Nanobody variants against a Bacteroidota DUF2911 domain-containing protein

Target, the DUF2911 domain-containing protein: MKYLTTLLSTLLVSLFAFSTTIAQEVPNPRVSPTMISAITVNDTYVKVVYGMPFKNDREIFGQLVPFNEVWRTGANEATEITLTGDVDFGGSSVPAGHYALFTIPGPQEWTIILNNGLGQWGAFRYNQELDVARVTVPVENLEEVWEAFRIQLEDVDGVIHMMLRWDQTGVRVPITPLP

Starting nanobody, numbered sequentially along the chain: QVQLQESGGGLVQAGGSLRLSCAASGNTFSILPYGWYRQAPGKERELVASINPDGDTNYADSVKGRFTISRDNAKNTVYLQMNSLKPEDTAVYYCAAAPEFFGSNFKYFYRGVDYWGQGTQVTVSS

Modelled complex:
């Protein structure tokens, strides 16, 4: 009776080992998840789709994301923004449409760029001739470390604040729906 | 998780050719960038060639015009065609995948987040 119970236990463990291959039918989550932030203010819908990388105890801006170079503004695919109405984007008039959202990080200020070049991986094919807006915003030094890169949208008295935060660096762009 | 297996290394005379293959397992092959790196004895591992999901490639200056990286999404395989080989190309060649990439180029890979193969030896005799 001892060997029969031992044999059954060994067989059951072997069967469990074979059952671990089911994940092939379901896509694995990305290491940097794709995130969506969206808001509607005064009948204008704004949606941002971006990859959300994590700091993981690394030096980000000025190192892994160099200063004064065009950045995809997230991970993997370039960030994209959708506007269903015309807006004032940080002082620039921008028609309703879909745009790539690139940035140029600097130590004291960032340039925020809306660009007609959709569907890019990274910023390797960035073409400045396709820019529709360039807006310079000051860096806000954050008290706490933001482990994940976040793009968040907030309604502040009819003005959408688009806030980009990672590590201890933040920037914001006011986006005002136009009539 | 991605697992990488290199093949195609070996001994070859200067001026010869080799084709390295990197078979990737996992369900995310087509959305990841891949690279070939090499490490000669006593030297740091260096980028040789890279390919992103859009098909754009980048090459180290020392191999431009001689090496070609390519990918076959149907076979989940990345290739490095090495022509006009020189003794200086002797190294262990590694396939790598970047499951997360947010920097400006492959030169600054953060090694702690990359998947690496076991390596394949390439030896070029004079």
């Amino acid at each position: 009776m001892k060997y029969l119970t031992t044999l059954l236990s060994t067989l059951l463990v072997s069967l469990f080992a074979f059952s671990t291959t089911i994940a092939q039918e379901v896509p694995n989550p990305r290491v940097s998840p794709t995130m969506i932030s969206a808001i509607t203010v005064n009948d204008t819908y704004v949606k941002v789709v971006y990859g959300m990388p994590f700091k993981n105890d690394r030096e980000i801006f000025g190192q892994l994301v160099p200063f004064n170079e065009v950045w995809r503004t997230g991970a993997n695919e370039a960030t994209e923004i959708t506007l269903t109405g015309d807006v004032d984007f940080g002082g620039s008039s921008v028609p309703a449409g879909h745009y790539a959202l690139f940035t140029i990080p600097g130590p004291q200020e960032w340039t925020i760029i809306l660009n007609n070049g959709l569907g890019q991986w990274g910023a390797f094919r960035y073409n400045q001739e396709l820019d529709v807006a360039r807006v310079t915003v000051p860096v806000e030094n954050l008290e706490e470390v933001w482990e994940a890169f976040r793009i968040q949208l907030e309604d502040v008295d009819g003005v959408i604040h688009m806030m980009l935060r990672w590590d201890q660096t933040g920037v914001r762009v006011p986006i005002t729906p136009l009539p | 998780q991605v697992q990488l297996q290199e093949s195609g290394g070996g001994l070859v005379q200067a001026g010869g050719s080799l084709r390295l293959s990197c078979a990737a397992s996992g369900n995310t092959f087509s959305i990841l960038p891949y690279g070939w790196y090499r490490q000669a004895p006593g030297k740091e591992r260096e980028l040789v060639a890279s390919i992103n999901p859009d098909g754009d490639t980048n090459y180290a200056d020392s191999v431009k015009g001689r090496f070609t990286i390519s990918r076959d999404n149907a076979k989940n395989t990345v290739y490095l065609q090495m022509n006009s080989l020189k003794p200086e190309d002797t190294a262990v060649y590694y396939c790598a995948a970047a499951p997360e990439f947010f920097g400006s180029n492959f030169k600054y890979f953060y090694r702690g987040v990359d998947y690496w193969g076991q390596g394949t030896q390439v030896t070029v005799s004079s």

Every structure and binding outcome here is computed rather than measured.

1. Changing phenylalanine 101 to leucine and phenylalanine 102 to isoleucine in the binder's CDR3 leaves predicted binding about the same. Leu101 keeps target Trp121 but loses Phe124, while Ile102 touches only part of the pocket the ring filled, retaining target Pro53, Leu64 and Trp166. The lost packing has no evident cost, and the starting nanobody remains the working design.

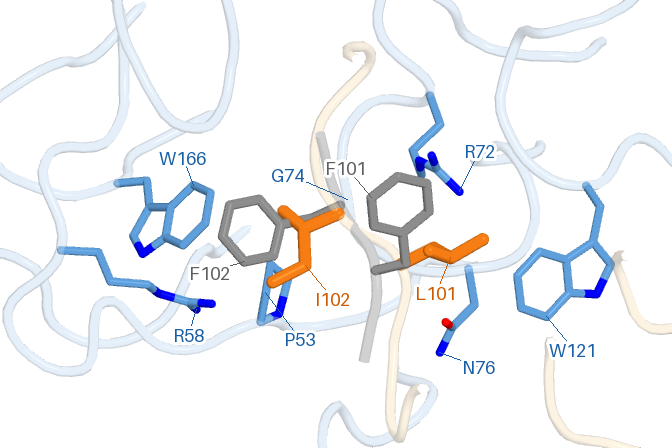
Phenylalanines 101 and 102 to leucine and isoleucine near target Pro53, Trp121 and Trp166, with old side chains gray, new ones orange and the target blue. Only one of the repeated predictions is pictured each time, with dashes for its possible hydrogen bonds; the discussion ignores those that don't recur across predictions.

2. Glycine 55 to aspartate in CDR2, with phenylalanine 101 to methionine, gives a better predicted binder. Asp55 grazes target Arg125, a plausible charge match. Met101 keeps the backbone hydrogen bonds to target Arg72 and Asn76 but loses the packing on Trp121 and Phe124. Neither replacement can be credited alone, and both enter the working design.

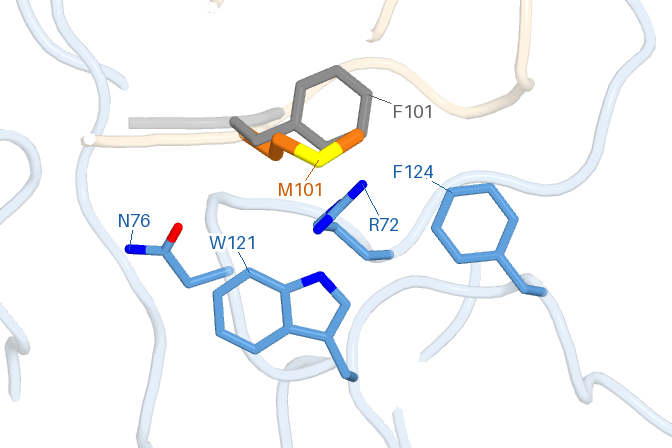
Phenylalanine 101 to methionine, with target Arg72, Asn76, Trp121 and Phe124.

3. Methionine 101 to glutamine and tyrosine 108 to phenylalanine, applied to CDR3, yield predicted binding equivalent to the working design's. Gln101 adds a hydrogen bond to target Trp121 and packs on Arg72. Phe108, lacking the hydroxyl, loses its hold on target Gln63, Leu64 and Pro66. Gain and loss may cancel, and neither replacement is kept.

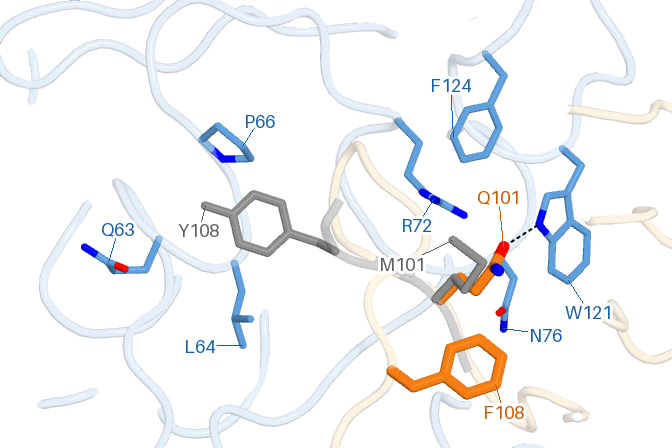
Methionine 101 to glutamine and tyrosine 108 to phenylalanine, with target Gln63, Leu64, Arg72 and Trp121.

4. Going by the prediction, glycine 103 to threonine in CDR3 greatly weakens binding. The glycine's backbone hydrogen-bonds to target Arg72, and the variant has no reliable placement on the target. A branched side chain may disturb the loop in this sequence, but no contacts are available to confirm that. It is not kept.

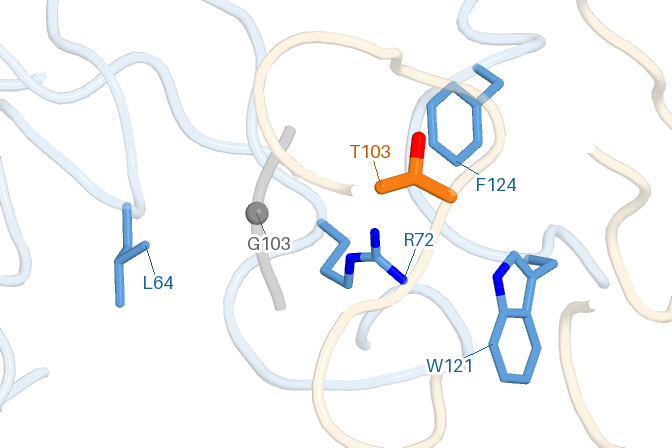
Glycine 103 to threonine, overlaid on the earlier pose, with target Leu64 and Arg72.

5. Phenylalanine 102 to tryptophan with serine 104 to glycine is highly unfavorable for predicted binding. No dependable complex emerges. Tryptophan may be too large for the pocket around binder Phe102, while glycine removes the hydroxyl that bonded to target Glu69 and loosens CDR3. Both are dropped.

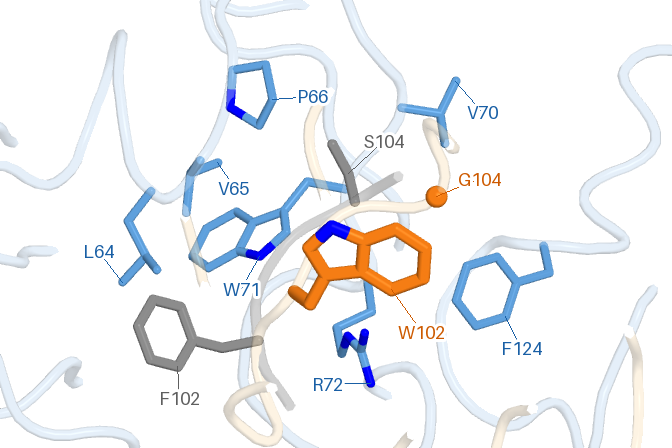
Phenylalanine 102 to tryptophan and serine 104 to glycine, with target Leu64, Val65 and Trp71.

6. Here asparagine 27 to leucine in CDR1 and proline 53 to arginine in CDR2 are examined. Predicted binding is sharply diminished, with no settled pose. Binder Asn27 had hydrogen-bonded to target Val26 and Asn28, and binder Pro53 had rested on target Trp121. A long, charged arginine may suit that spot poorly, though the pair is not separated. Neither stays.

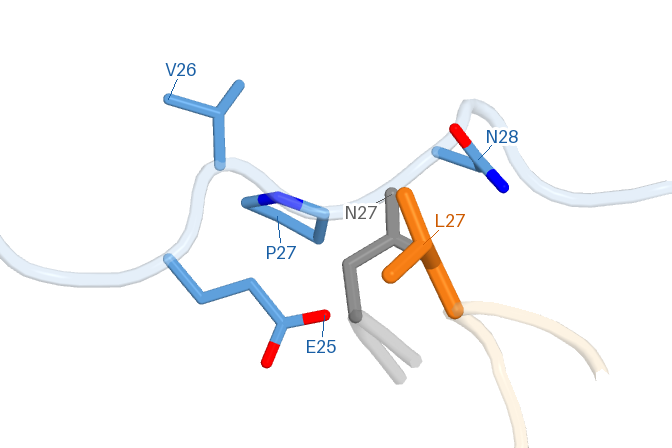
Asparagine 27 to leucine, with target Glu25, Val26, Pro27 and Asn28.

7. Changing proline 99 to leucine, methionine 101 to phenylalanine, phenylalanine 102 to methionine and arginine 111 to threonine in CDR3 greatly weakens predicted binding. The variant cannot be placed with confidence. Binder Pro99 had packed on target Val31 and Arg111 had brushed target Leu64, but losing the pocket-filling ring at 102 is my main suspect. All four are discarded.

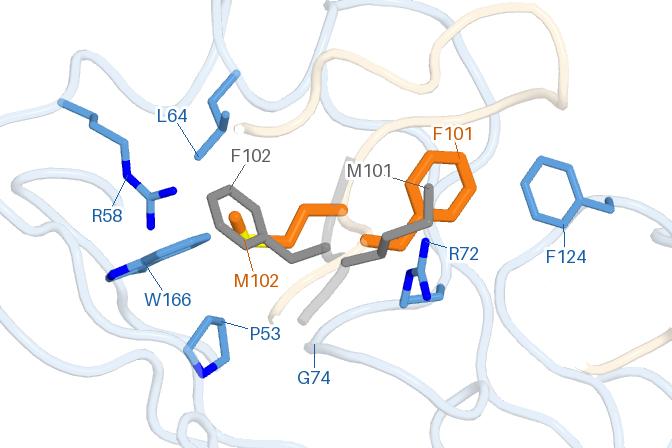
Phenylalanine 102 to methionine and methionine 101 to phenylalanine, with target Pro53, Leu64, Phe124 and Trp166.

8. Asparagine 27 to phenylalanine, proline 99 to arginine, glycine 103 to threonine and glycine 112 to methionine give a much better predicted binder. Phe27 gives up its predecessor's hydrogen bonds and only skims target Glu25, while Arg99 still packs on target Val31. Thr103 adds packing on target Leu64 while keeping the backbone bond to Arg72, and Met112 lightly touches target Arg58.

Threonine 103 fared badly alone in variant 4, so its effect depends on its companions. Removing the proline and the other glycine may let CDR3 accommodate it, though that is an inference. All four join the working design.

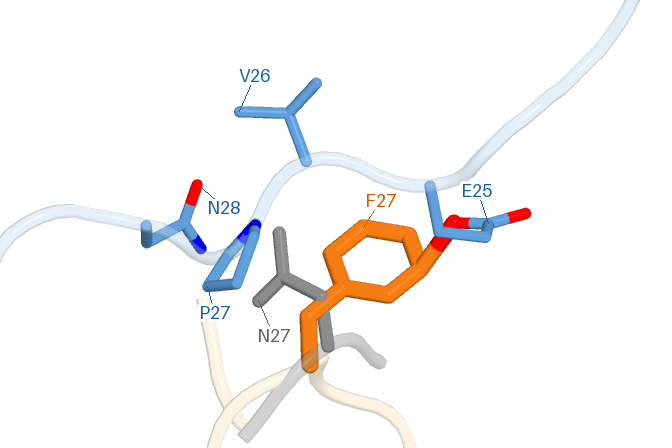
Asparagine 27 to phenylalanine, with target Glu25, Val26, Pro27 and Asn28.

9. Aspartate 54 to alanine, applied to CDR2, yields about the same predicted binding. The aspartate packed on target Trp121 and bonded through its backbone to Arg125, whereas alanine just brushes both. Binder Asp56 picks up target Phe124, perhaps compensating. The aspartate looks dispensable, but the working design retains it.

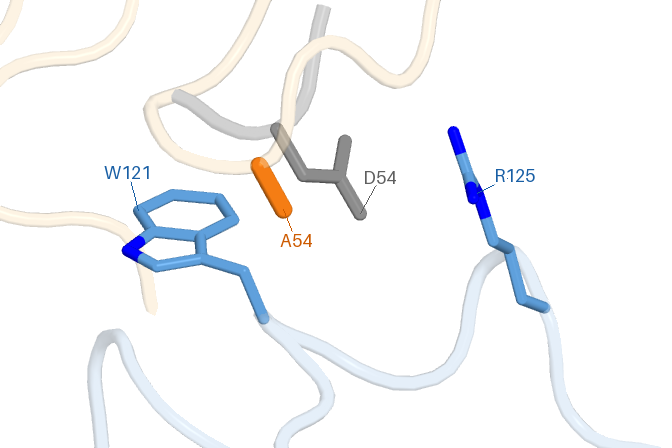
Aspartate 54 to alanine, with target Trp121 and Arg125.

10. My reading of the prediction is that threonine 28 to isoleucine, aspartate 54 to leucine, methionine 101 to threonine and phenylalanine 102 to tyrosine together weaken binding severely. No trustworthy pose results. Binder Thr28 had little contact to lose, but the replacements at 54 and 101 both border target Trp121, and Tyr102 would bring a hydroxyl into a largely nonpolar pocket. The cause is unresolved, and none is kept.

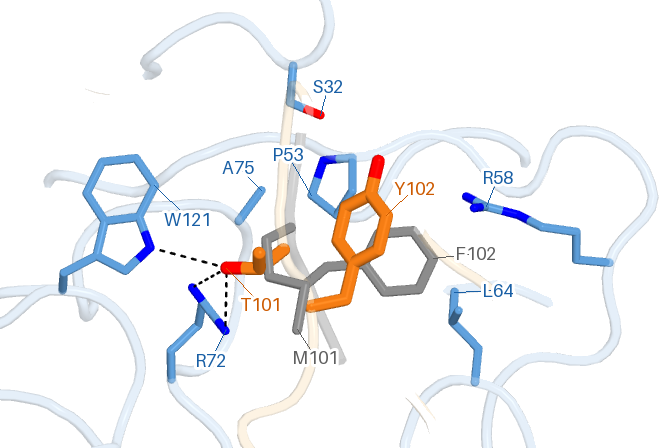
Phenylalanine 102 to tyrosine and methionine 101 to threonine, with target Pro53, Leu64, Arg72 and Trp121.

11. Methionine 101 to phenylalanine is favorable for predicted binding. The restored ring packs on target Trp121, giving up methionine's packing on Arg72 but preserving the backbone bonds. Binder Asp56 also gains target Phe124, and binder Asn105 bonds to target Glu69. A rigid ring may seat this loop better, which hints that aspartate 55 drove the gain in variant 2. Phe101 enters the working design.

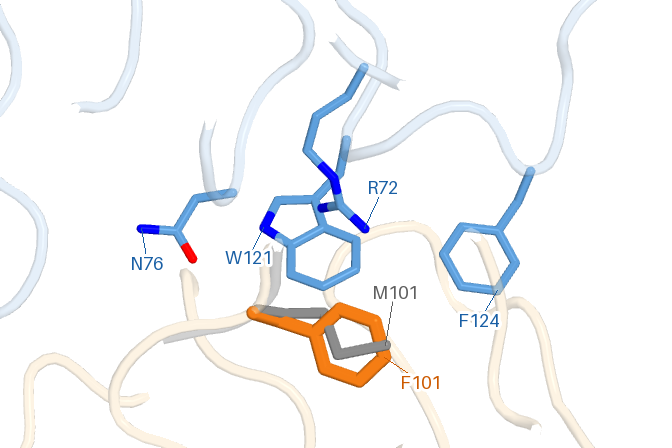
Methionine 101 to phenylalanine, with target Arg72, Asn76, Trp121 and Phe124.

12. Here proline 53 to serine and tyrosine 108 to isoleucine are examined. Predicted binding falls steeply, and no convincing pose remains. The proline had packed on target Trp121 and the tyrosine on target Gln63 and Leu64. Since variant 3 tolerated losing the contacts at 108, I lean toward the proline as the costlier loss. Both replacements are dropped.

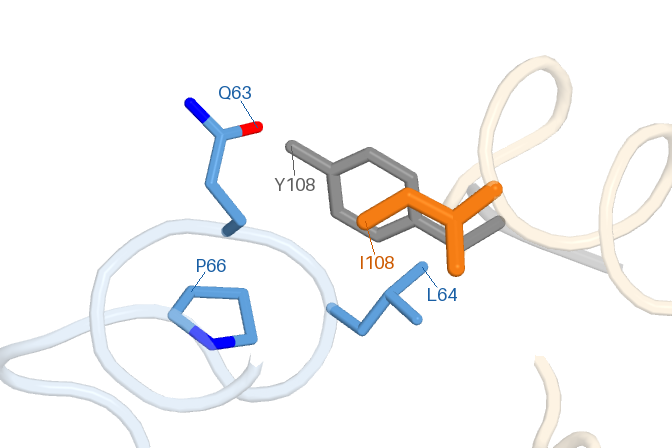
Tyrosine 108 to isoleucine, overlaid on the earlier pose, with target Gln63, Leu64 and Pro66.

13. Changing glutamate 100 to histidine in CDR3 weakens predicted binding. Histidine still packs on target Val31, but the hydrogen bond to Ser32 disappears and the salt bridge with Arg58 becomes only a hydrogen bond. The negative charge seems to matter, and glutamate stays.

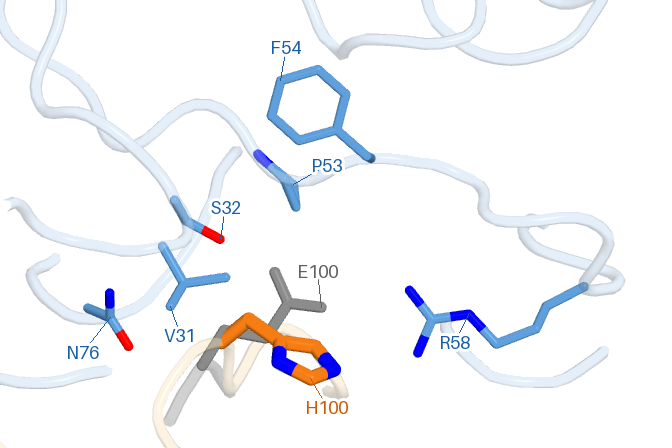
Glutamate 100 to histidine, with target Val31, Ser32 and Arg58.

14. Aspartate 56 to tyrosine with threonine 103 to asparagine gives a worse predicted binder. Tyr56 still packs on target Phe124 and Arg125 but cannot form the salt bridge, although binder Asp54 now makes one with Arg125. Asn103 keeps threonine's contacts and adds a bond to the backbone of target Leu64. These trades do not clearly explain the decline, and neither is kept.

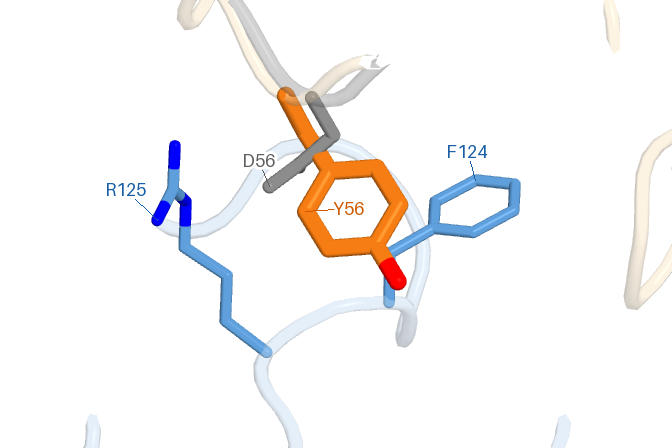
Aspartate 56 to tyrosine, with target Phe124 and Arg125.

15. Glycine 26 to arginine, isoleucine 31 to leucine, asparagine 52 to proline and phenylalanine 102 to leucine yield a far looser predicted binder. Arg26 trades a backbone bond to target Asn28 for a salt bridge with Glu25. Leu31 loses the backbone bond to target Trp121, on which Pro52 still packs. Leu102 no longer reaches target Arg58, Ile60 or Val65, yet isoleucine lost those too in variant 1, so underfilling alone is an incomplete explanation. None is carried forward.

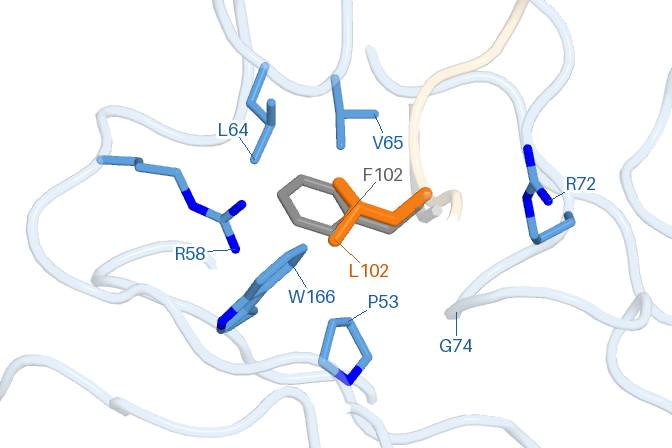
Phenylalanine 102 to leucine, with target Pro53, Arg58, Leu64, Val65 and Trp166.

16. By the prediction, threonine 103 to aspartate greatly weakens binding. The backbone bond to target Arg72 survives, but the packing on Leu64 goes. A carboxylate is probably costly beside that hydrophobic side chain, even with an arginine nearby. Threonine stays.

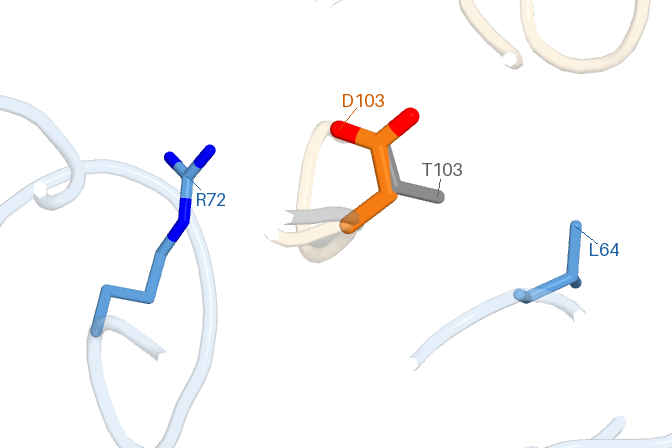
Threonine 103 to aspartate, with target Leu64 and Arg72.

17. Isoleucine 31 to valine, phenylalanine 102 to glycine, phenylalanine 106 to tyrosine and tyrosine 108 to lysine are together very unfavorable for predicted binding. No credible complex forms. Glycine would leave the pocket empty, the likeliest cause, though the other replacements alter residues that met target Trp121, Phe124, Gln63 and Leu64. All are discarded.

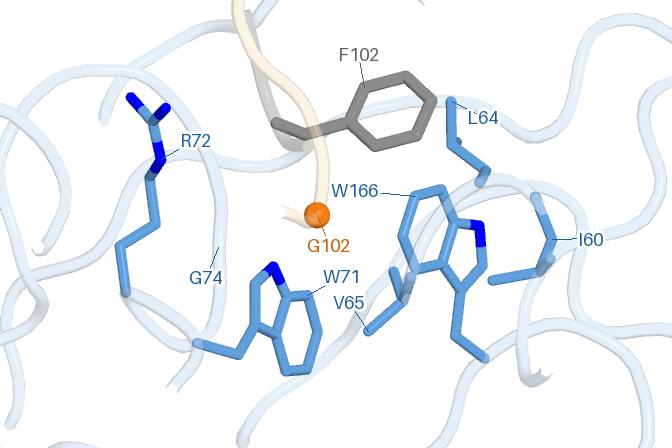
Phenylalanine 102 to glycine, with target Ile60, Leu64, Val65 and Trp166.

The best design is variant 11, predicted to bind far better than the start. It carries Phe27, Asp55, Arg99, Thr103 and Met112, with the original Phe101 restored.

Final sequence: QVQLQESGGGLVQAGGSLRLSCAASGFTFSILPYGWYRQAPGKERELVASINPDDDTNYADSVKGRFTISRDNAKNTVYLQMNSLKPEDTAVYYCAAAREFFTSNFKYFYRMVDYWGQGTQVTVSS

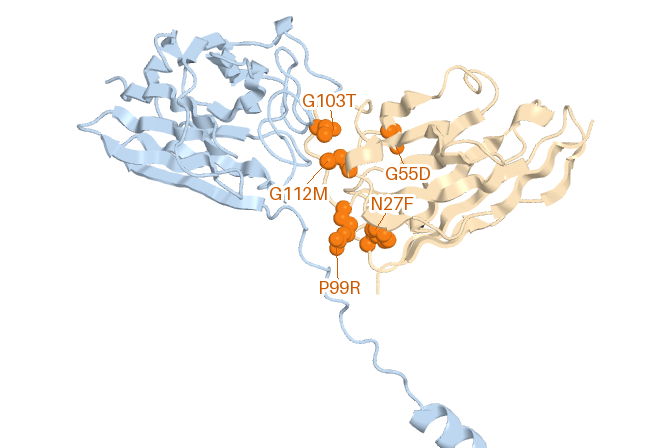
The final complex, with the target pale blue, the binder pale orange and side chains differing from the start as orange spheres.

The predictions favor phenylalanine at binder position 102, filling the pocket of target Pro53, Arg58, Ile60, Leu64, Val65, Ala75 and Trp166. Only isoleucine was tolerated there, although every replacement came with others. Position 101 accepts several side chains while its backbone bonds to target Asn76, with phenylalanine against Trp121 preferred over methionine. Position 103 favors threonine against target Leu64, but only in the company it had in variant 8.

Around that core, the predictions favor acidic residues facing the target's arginines: Glu100 for Arg58 and, less certainly, Asp55 and Asp56 for Arg125. They also favor keeping binder Pro53 on target Trp121, since both variants replacing it lost their pose. They disfavor a negative charge at 103, losing the charge at 100, and probably an enlarged, polar or absent side chain at 102.